# Substitutions in a minibinder against a Buttiauxella type 1 fimbrial protein

Target, type 1 fimbrial protein from Buttiauxella: MKCFKLKLVAAALALGGMVSAANAADGSVHFTGEITETACNVTNGAGKIIPVALGKVAKTSLATVAAKSSSVPFTIDLDNCPDTNANIRFSGTADSVDKTLLAIDSTSVASGVAIEIDSDTGQKIAMYAPSTDFKLAPGKNKLKYQASYVATNSAVTAGSVVATSQFTIIYN

Starting binder: SDYVDFKEDGDDYAILFYLSEDGKYIYVFFLYNNKLVGEMKISVEKYKEIKKNKDYEELKKKLKKIVEENQ

All structures and binding outcomes here came from computation, and none was measured.

## Design 1: E21D/L36I

The starting binder was the first template for E21→D/L36→I. Its loop residue E21 had rested on target T132, near the like-charged D133, and L36 in strand 4 had packed on target Y128.

Our model estimated that the pair sharply diminished binding. No reliable complex emerged, so new contacts could not be read. Isoleucine branches closer to the backbone than leucine and may have fitted Y128 poorly, but this design could not separate the substitutions. Both were dropped.

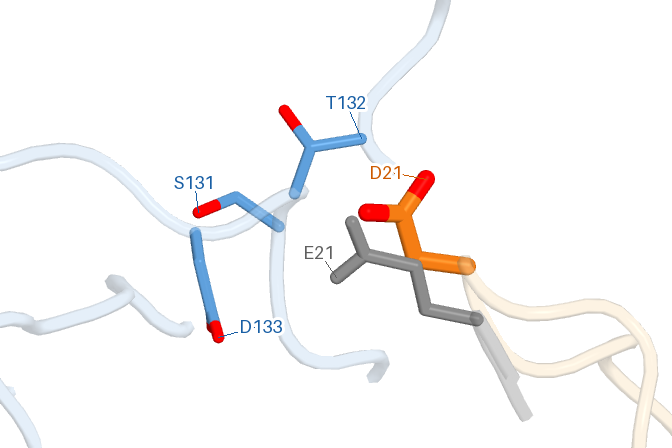
E21→D beside target S131, T132 and D133, with the old side chain gray, the new one orange and target residues blue. Each close-up shows one of several predicted models, with close polar atoms joined by dashes; a bond that most other predictions lack is treated as absent in the text.

## Design 2: D5T/Y18E/E39D

D5→T/Y18→E/E39→D altered strands 1, 2 and 4. Binder D5 had lain against target K99, Y18 had packed on target A129, and E39 had formed a salt bridge with target R89.

The model said these substitutions greatly weakened the interface, and its placement of the binder was uncertain. Plausibly, the shorter aspartate struggled to reach R89, or a charge at position 18 suited the nonpolar A129 poorly. The template stayed unchanged.

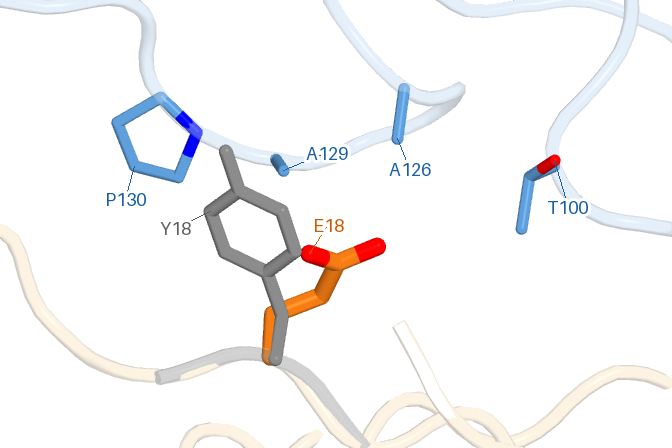
Y18→E overlaid on the template's pose, with target T100, A126, A129 and P130.

## Design 3: L31V/E39R

L31→V/E39→R replaced a strand 3 leucine that had touched target K99 and Y128, together with the glutamate paired with target R89.

Carrying both, the binder formed a predicted interaction far weaker than the template's, with no dependable pose. Arginine would put a positive charge opposite R89, and valine would have less reach than leucine. Either could have been responsible, and neither was kept.

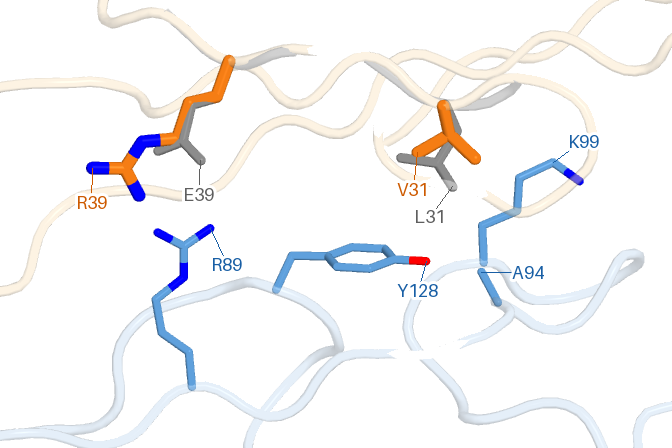
E39→R and L31→V overlaid on the template's pose, with target R89, A94, K99 and Y128.

## Design 4: Y3F/E21D

In the template for Y3→F/E21→D, the strand 1 tyrosine had packed on target K99 and hydrogen-bonded to the backbone of target V97. Binder E21 had sat against target T132.

Our model estimated that the pair left binding about the same. F3 lost the hydrogen bond but still packed on K99, suggesting that the ring mattered more than the hydroxyl. D21 kept the T132 contact, and its tolerance here made L36→I the likelier problem in design 1. The template was retained.

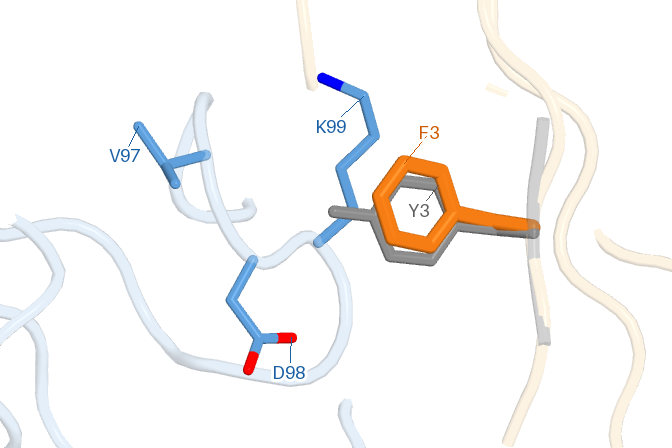
Y3→F beside target V97, D98 and K99.

## Design 5: E21L/Y27L/F29V

E21→L/Y27→L/F29→V removed the binder's acid near target D133 and two rings from strand 3. Y27 had packed on target P130, and F29 on target Y128 and A129.

The model said the interface remained about as strong as before. L21 lay against target S131 and T132, L27 only grazed R89, Y128 and P130, and V29 kept Y128 but lost A129. Binder Y18 gained packing on Y128 and a hydrogen bond to the backbone of target M127, while binder N34 lost its backbone hydrogen bond to Y128. These gains and losses may have cancelled out. The substitutions were not adopted.

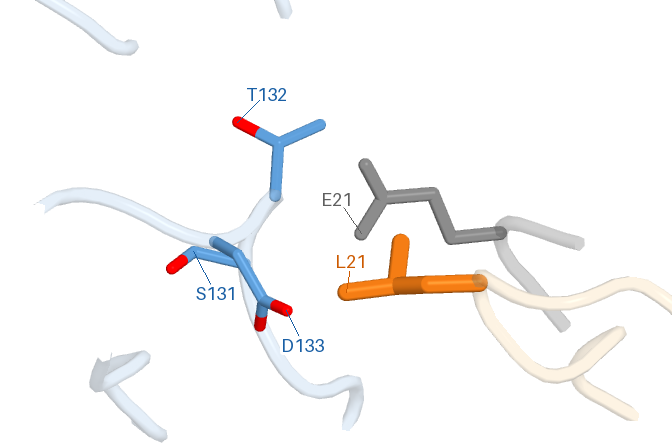
E21→L beside target S131, T132 and D133.

## Design 6: D12S/Y27F/L31A

D12→S/Y27→F/L31→A made three binder side chains smaller. D12 in strand 2 had made no lasting target contact, Y27 had rested on target P130, and L31 had touched target K99 and Y128.

With this set, the predicted interaction was much weaker than the template's, and no trustworthy pose was found. Since position 27 had accepted a bigger change in design 5, suspicion fell on A31, which would leave a gap beside Y128. That fitted design 3, although neither design isolated position 31. The set was discarded.

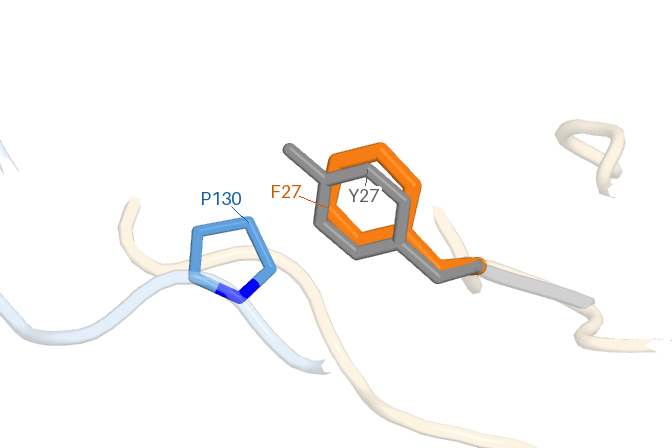
Y27→F overlaid on the template's pose, with target P130.

## Design 7: L16W/F29Q

L16→W/F29→Q changed two binder residues that had both packed on target Y128. L16 in strand 2 had also touched target K99, and F29 target A129.

Our model estimated that the pair severely diminished binding, and it could not place the binder reliably. Tryptophan may have been too bulky between K99 and Y128, or glutamine too polar for a spot that had accepted valine. The starting binder remained the template.

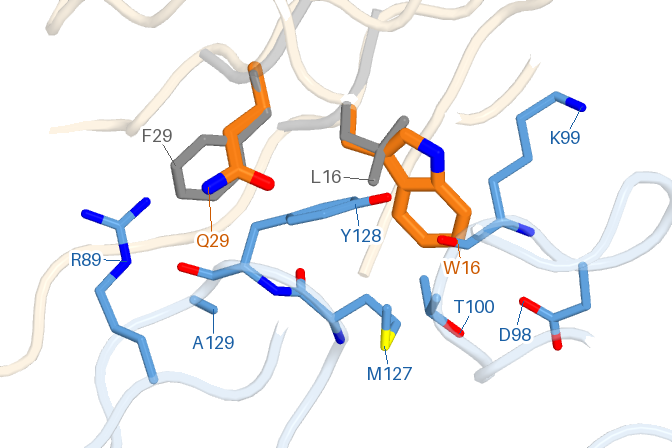
F29→Q and L16→W overlaid on the template's pose, with target R89, K99, Y128, A129 and nearby residues.

## Design 8: Y3W/Y18H

Y3→W/Y18→H exchanged two binder tyrosines for other aromatic residues. Y3 had contacted target K99 and the V97 backbone, and Y18 had packed on target A129.

The model said the pair strengthened the interface. W3 gave up the hydrogen bond but spread across target D98, K99 and T100. H18 stayed on A129, and binder L31 lost its contact with K99. The broader indole ring offered a plausible explanation, though the histidine's share was unknown. This design became the template.

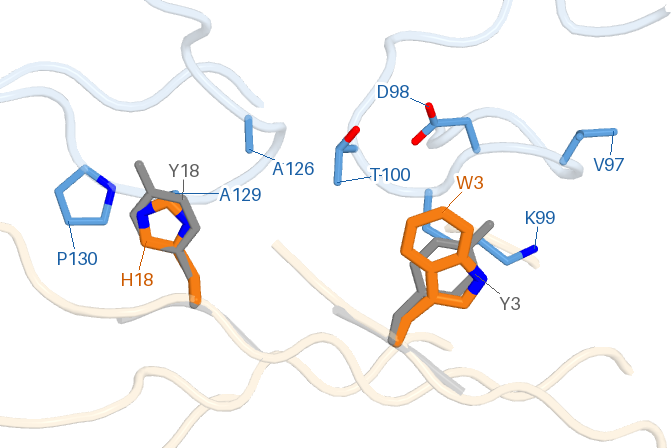
Y3→W and Y18→H beside target V97, D98, K99, T100, A126, A129 and P130.

## Design 9: W3D/L36Y

W3→D/L36→Y replaced the binder tryptophan lying over target D98, K99 and T100, and the leucine against target Y128.

Carrying these, the binder was predicted to interact far more weakly than the template, and its position was uncertain. Aspartate would remove the ring surface and bring a negative charge near D98, while tyrosine might crowd Y128. Neither was carried forward.

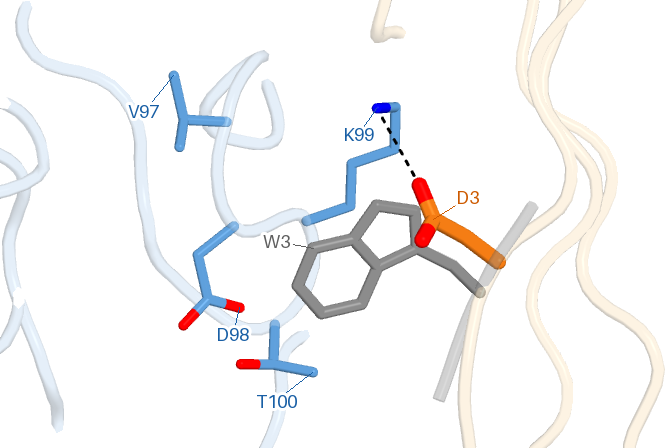
W3→D beside target V97, D98, K99 and T100.

## Design 10: L16D/E39I

In the template for L16→D/E39→I, L16 had packed on target K99 and Y128, and E39 had paired with target R89.

Our model estimated that the substitutions diminished binding greatly, leaving no credible pose. D16 would place a charge in a largely nonpolar contact, and I39 could form no salt bridge. Either might have accounted for the drop, and the template stood.

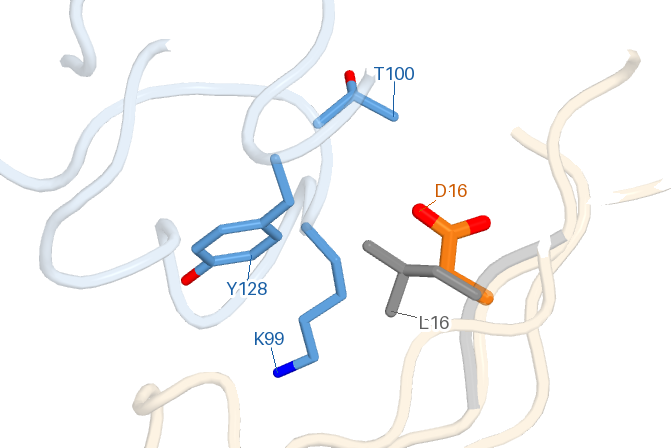
L16→D overlaid on the template's pose, with target K99, T100 and Y128.

## Design 11: A14D/N34Y

A14→D/N34→Y altered strand 2 and the loop between strands 3 and 4. Binder A14 had touched target K99. N34 had packed on target A94 and hydrogen-bonded to K99, with backbone hydrogen bonds to A94 and Y128.

The model said the interface was much weaker. Yet D14 formed a salt bridge with K99, as did binder D5 in place of its packing. Y34 kept the backbone bonds and packed on target A94, S96 and K99, but lost the hydrogen bond to K99. That loss, or the cost of burying an aspartate, may have outweighed the gains, though the contacts did not clearly explain so large a drop. The pair was dropped.

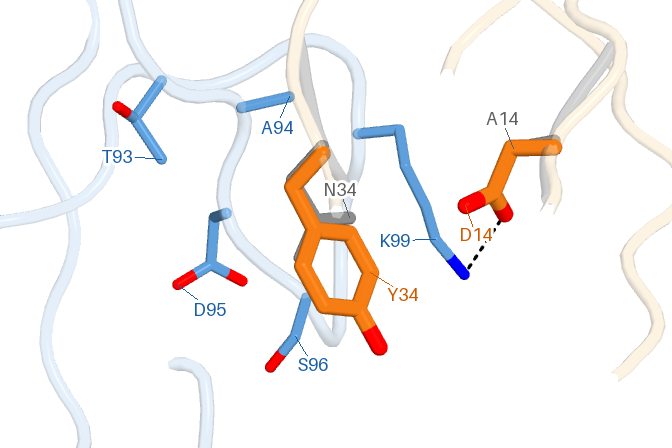
N34→Y and A14→D beside target T93, A94, D95, S96 and K99.

## Design 12: K35E/K48E/K60Y

K35→E/K48→E/K60→Y replaced three binder lysines. K35 in strand 4 had only brushed target G92, T93 and Y128. K48 and K60, in helices 1 and 2, had made no persistent target contact.

With these substitutions, the predicted interaction was stronger than the template's. E35 packed on T93 and hydrogen-bonded to it, while E48 and Y60 still made no steady contact. Binder W3 gained packing on target V97, and binder D12 formed a salt bridge with target K99, although binder K7 now also lay near that positive charge. E35 was the most direct candidate for the gain, but indirect effects from the helices could not be excluded. All three entered the template.

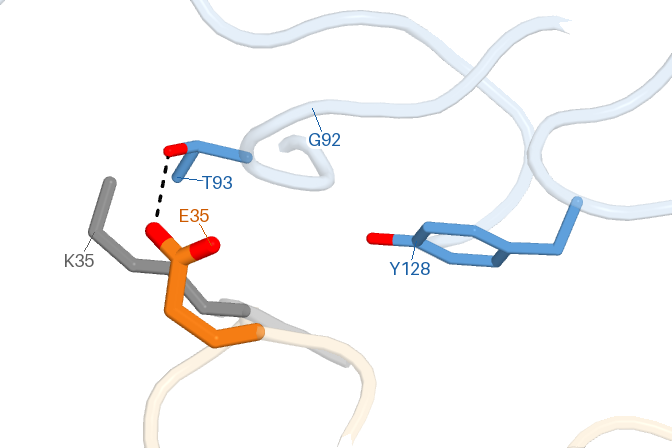
K35→E beside target G92, T93 and Y128.

## Design 13: E21K/F29L/N34D

In the template for E21→K/F29→L/N34→D, E21 had touched target T132 and hydrogen-bonded to the D133 backbone. F29 had packed on target Y128 and A129. N34 had packed on target A94 and S96, with hydrogen bonds to A94, K99 and Y128.

Our model estimated that the set sharply diminished binding, and no reliable complex formed. Positions 21 and 29 had tolerated other changes, which pointed tentatively to D34. Its negative charge may have been unwelcome near target D95 and the surrounding backbone carbonyls. The template was kept.

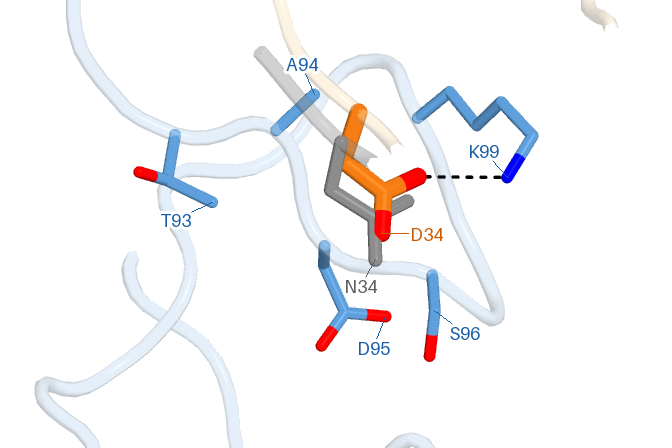
N34→D beside target T93, A94, D95, S96 and K99.

## Design 14: N34P/E39M

N34→P/E39→M replaced the binder asparagine bonded to target A94, K99 and Y128, and the glutamate facing target R89.

The model said the pair greatly weakened the interface, with no convincing pose. Proline lacks a backbone NH and a polar side chain, so it probably disrupted the loop's hydrogen bonding, while methionine could not pair with R89. Both were discarded.

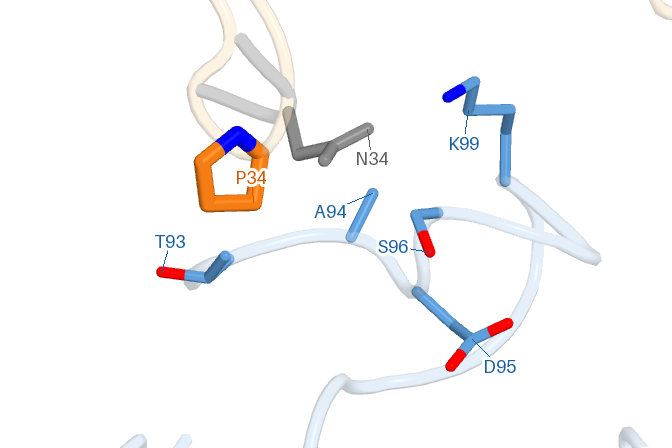
N34→P overlaid on the template's pose, with target T93, A94, D95, S96 and K99.

## Design 15: E39L/K62E

E39→L/K62→E changed the binder's salt-bridge partner for target R89 and a helix 2 lysine with no steady target contact.

Carrying both, the binder formed a far weaker predicted interaction than the template. L39 merely grazed R89, and E62 made no lasting contact. The lost salt bridge was the likeliest cause, consistent with the large drop in every other design that replaced E39. Neither substitution was kept.

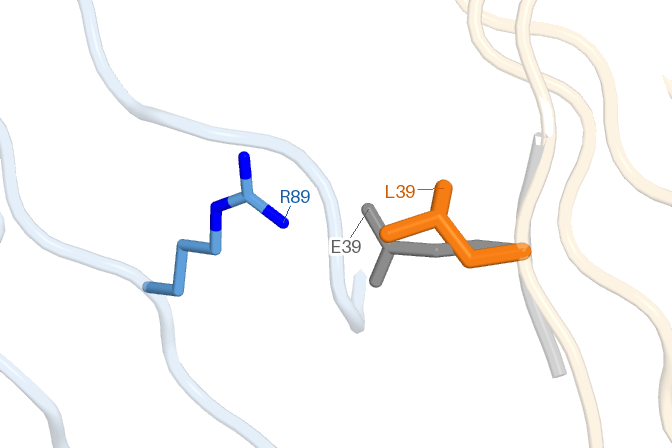
E39→L beside target R89.

## Overall result

Design 12 was the best overall, carrying Y3→W/Y18→H/K35→E/K48→E/K60→Y. Its predicted binding was far better than the starting binder's, and its interface was modelled with confidence.

Final binder: SDWVDFKEDGDDYAILFHLSEDGKYIYVFFLYNNELVGEMKISVEKYEEIKKNKDYEELYKKLKKIVEENQ

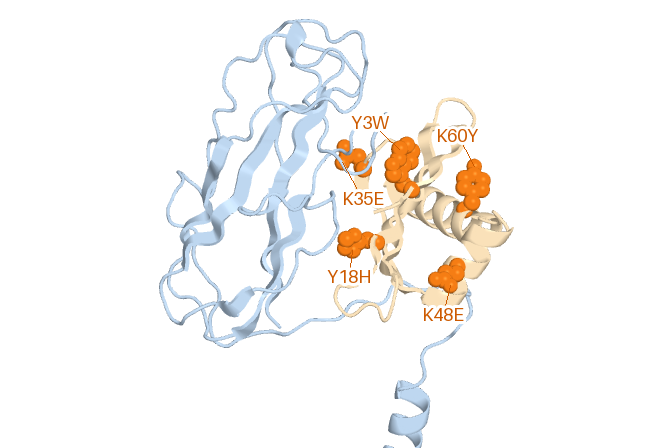
The final complex, with the target pale blue, the binder pale orange and side chains that differ from the start as orange spheres.

## What the predictions favored for this target

The predictions favored a binder sheet laid against target K99 and Y128. Binder L16, L31 and L36 supplied nonpolar packing there, and every design that replaced one of these leucines fared much worse, even with valine or isoleucine. An aromatic ring suited position 3, with tryptophan covering the target's V97 to K99 stretch in the best design. Binder A14, D5 and D12 also met K99.

Polar contacts flanked this patch. The model preferred asparagine at binder position 34 for hydrogen bonding, and glutamate at 39, apparently for both its charge and its reach to target R89. Glutamate at 35, bonded to target T93, and histidine at 18, on target A129, each appeared in an improved design. Binder positions 21, 27 and 29, facing target Y128 to D133, seemed more flexible, together accepting aliphatic replacements.

The predictions argued against replacing E39 or N34, reshaping the leucines, or putting an acid at position 3, 14, 16 or 18. Because substitutions were always tested in groups, each of these preferences remained an inference.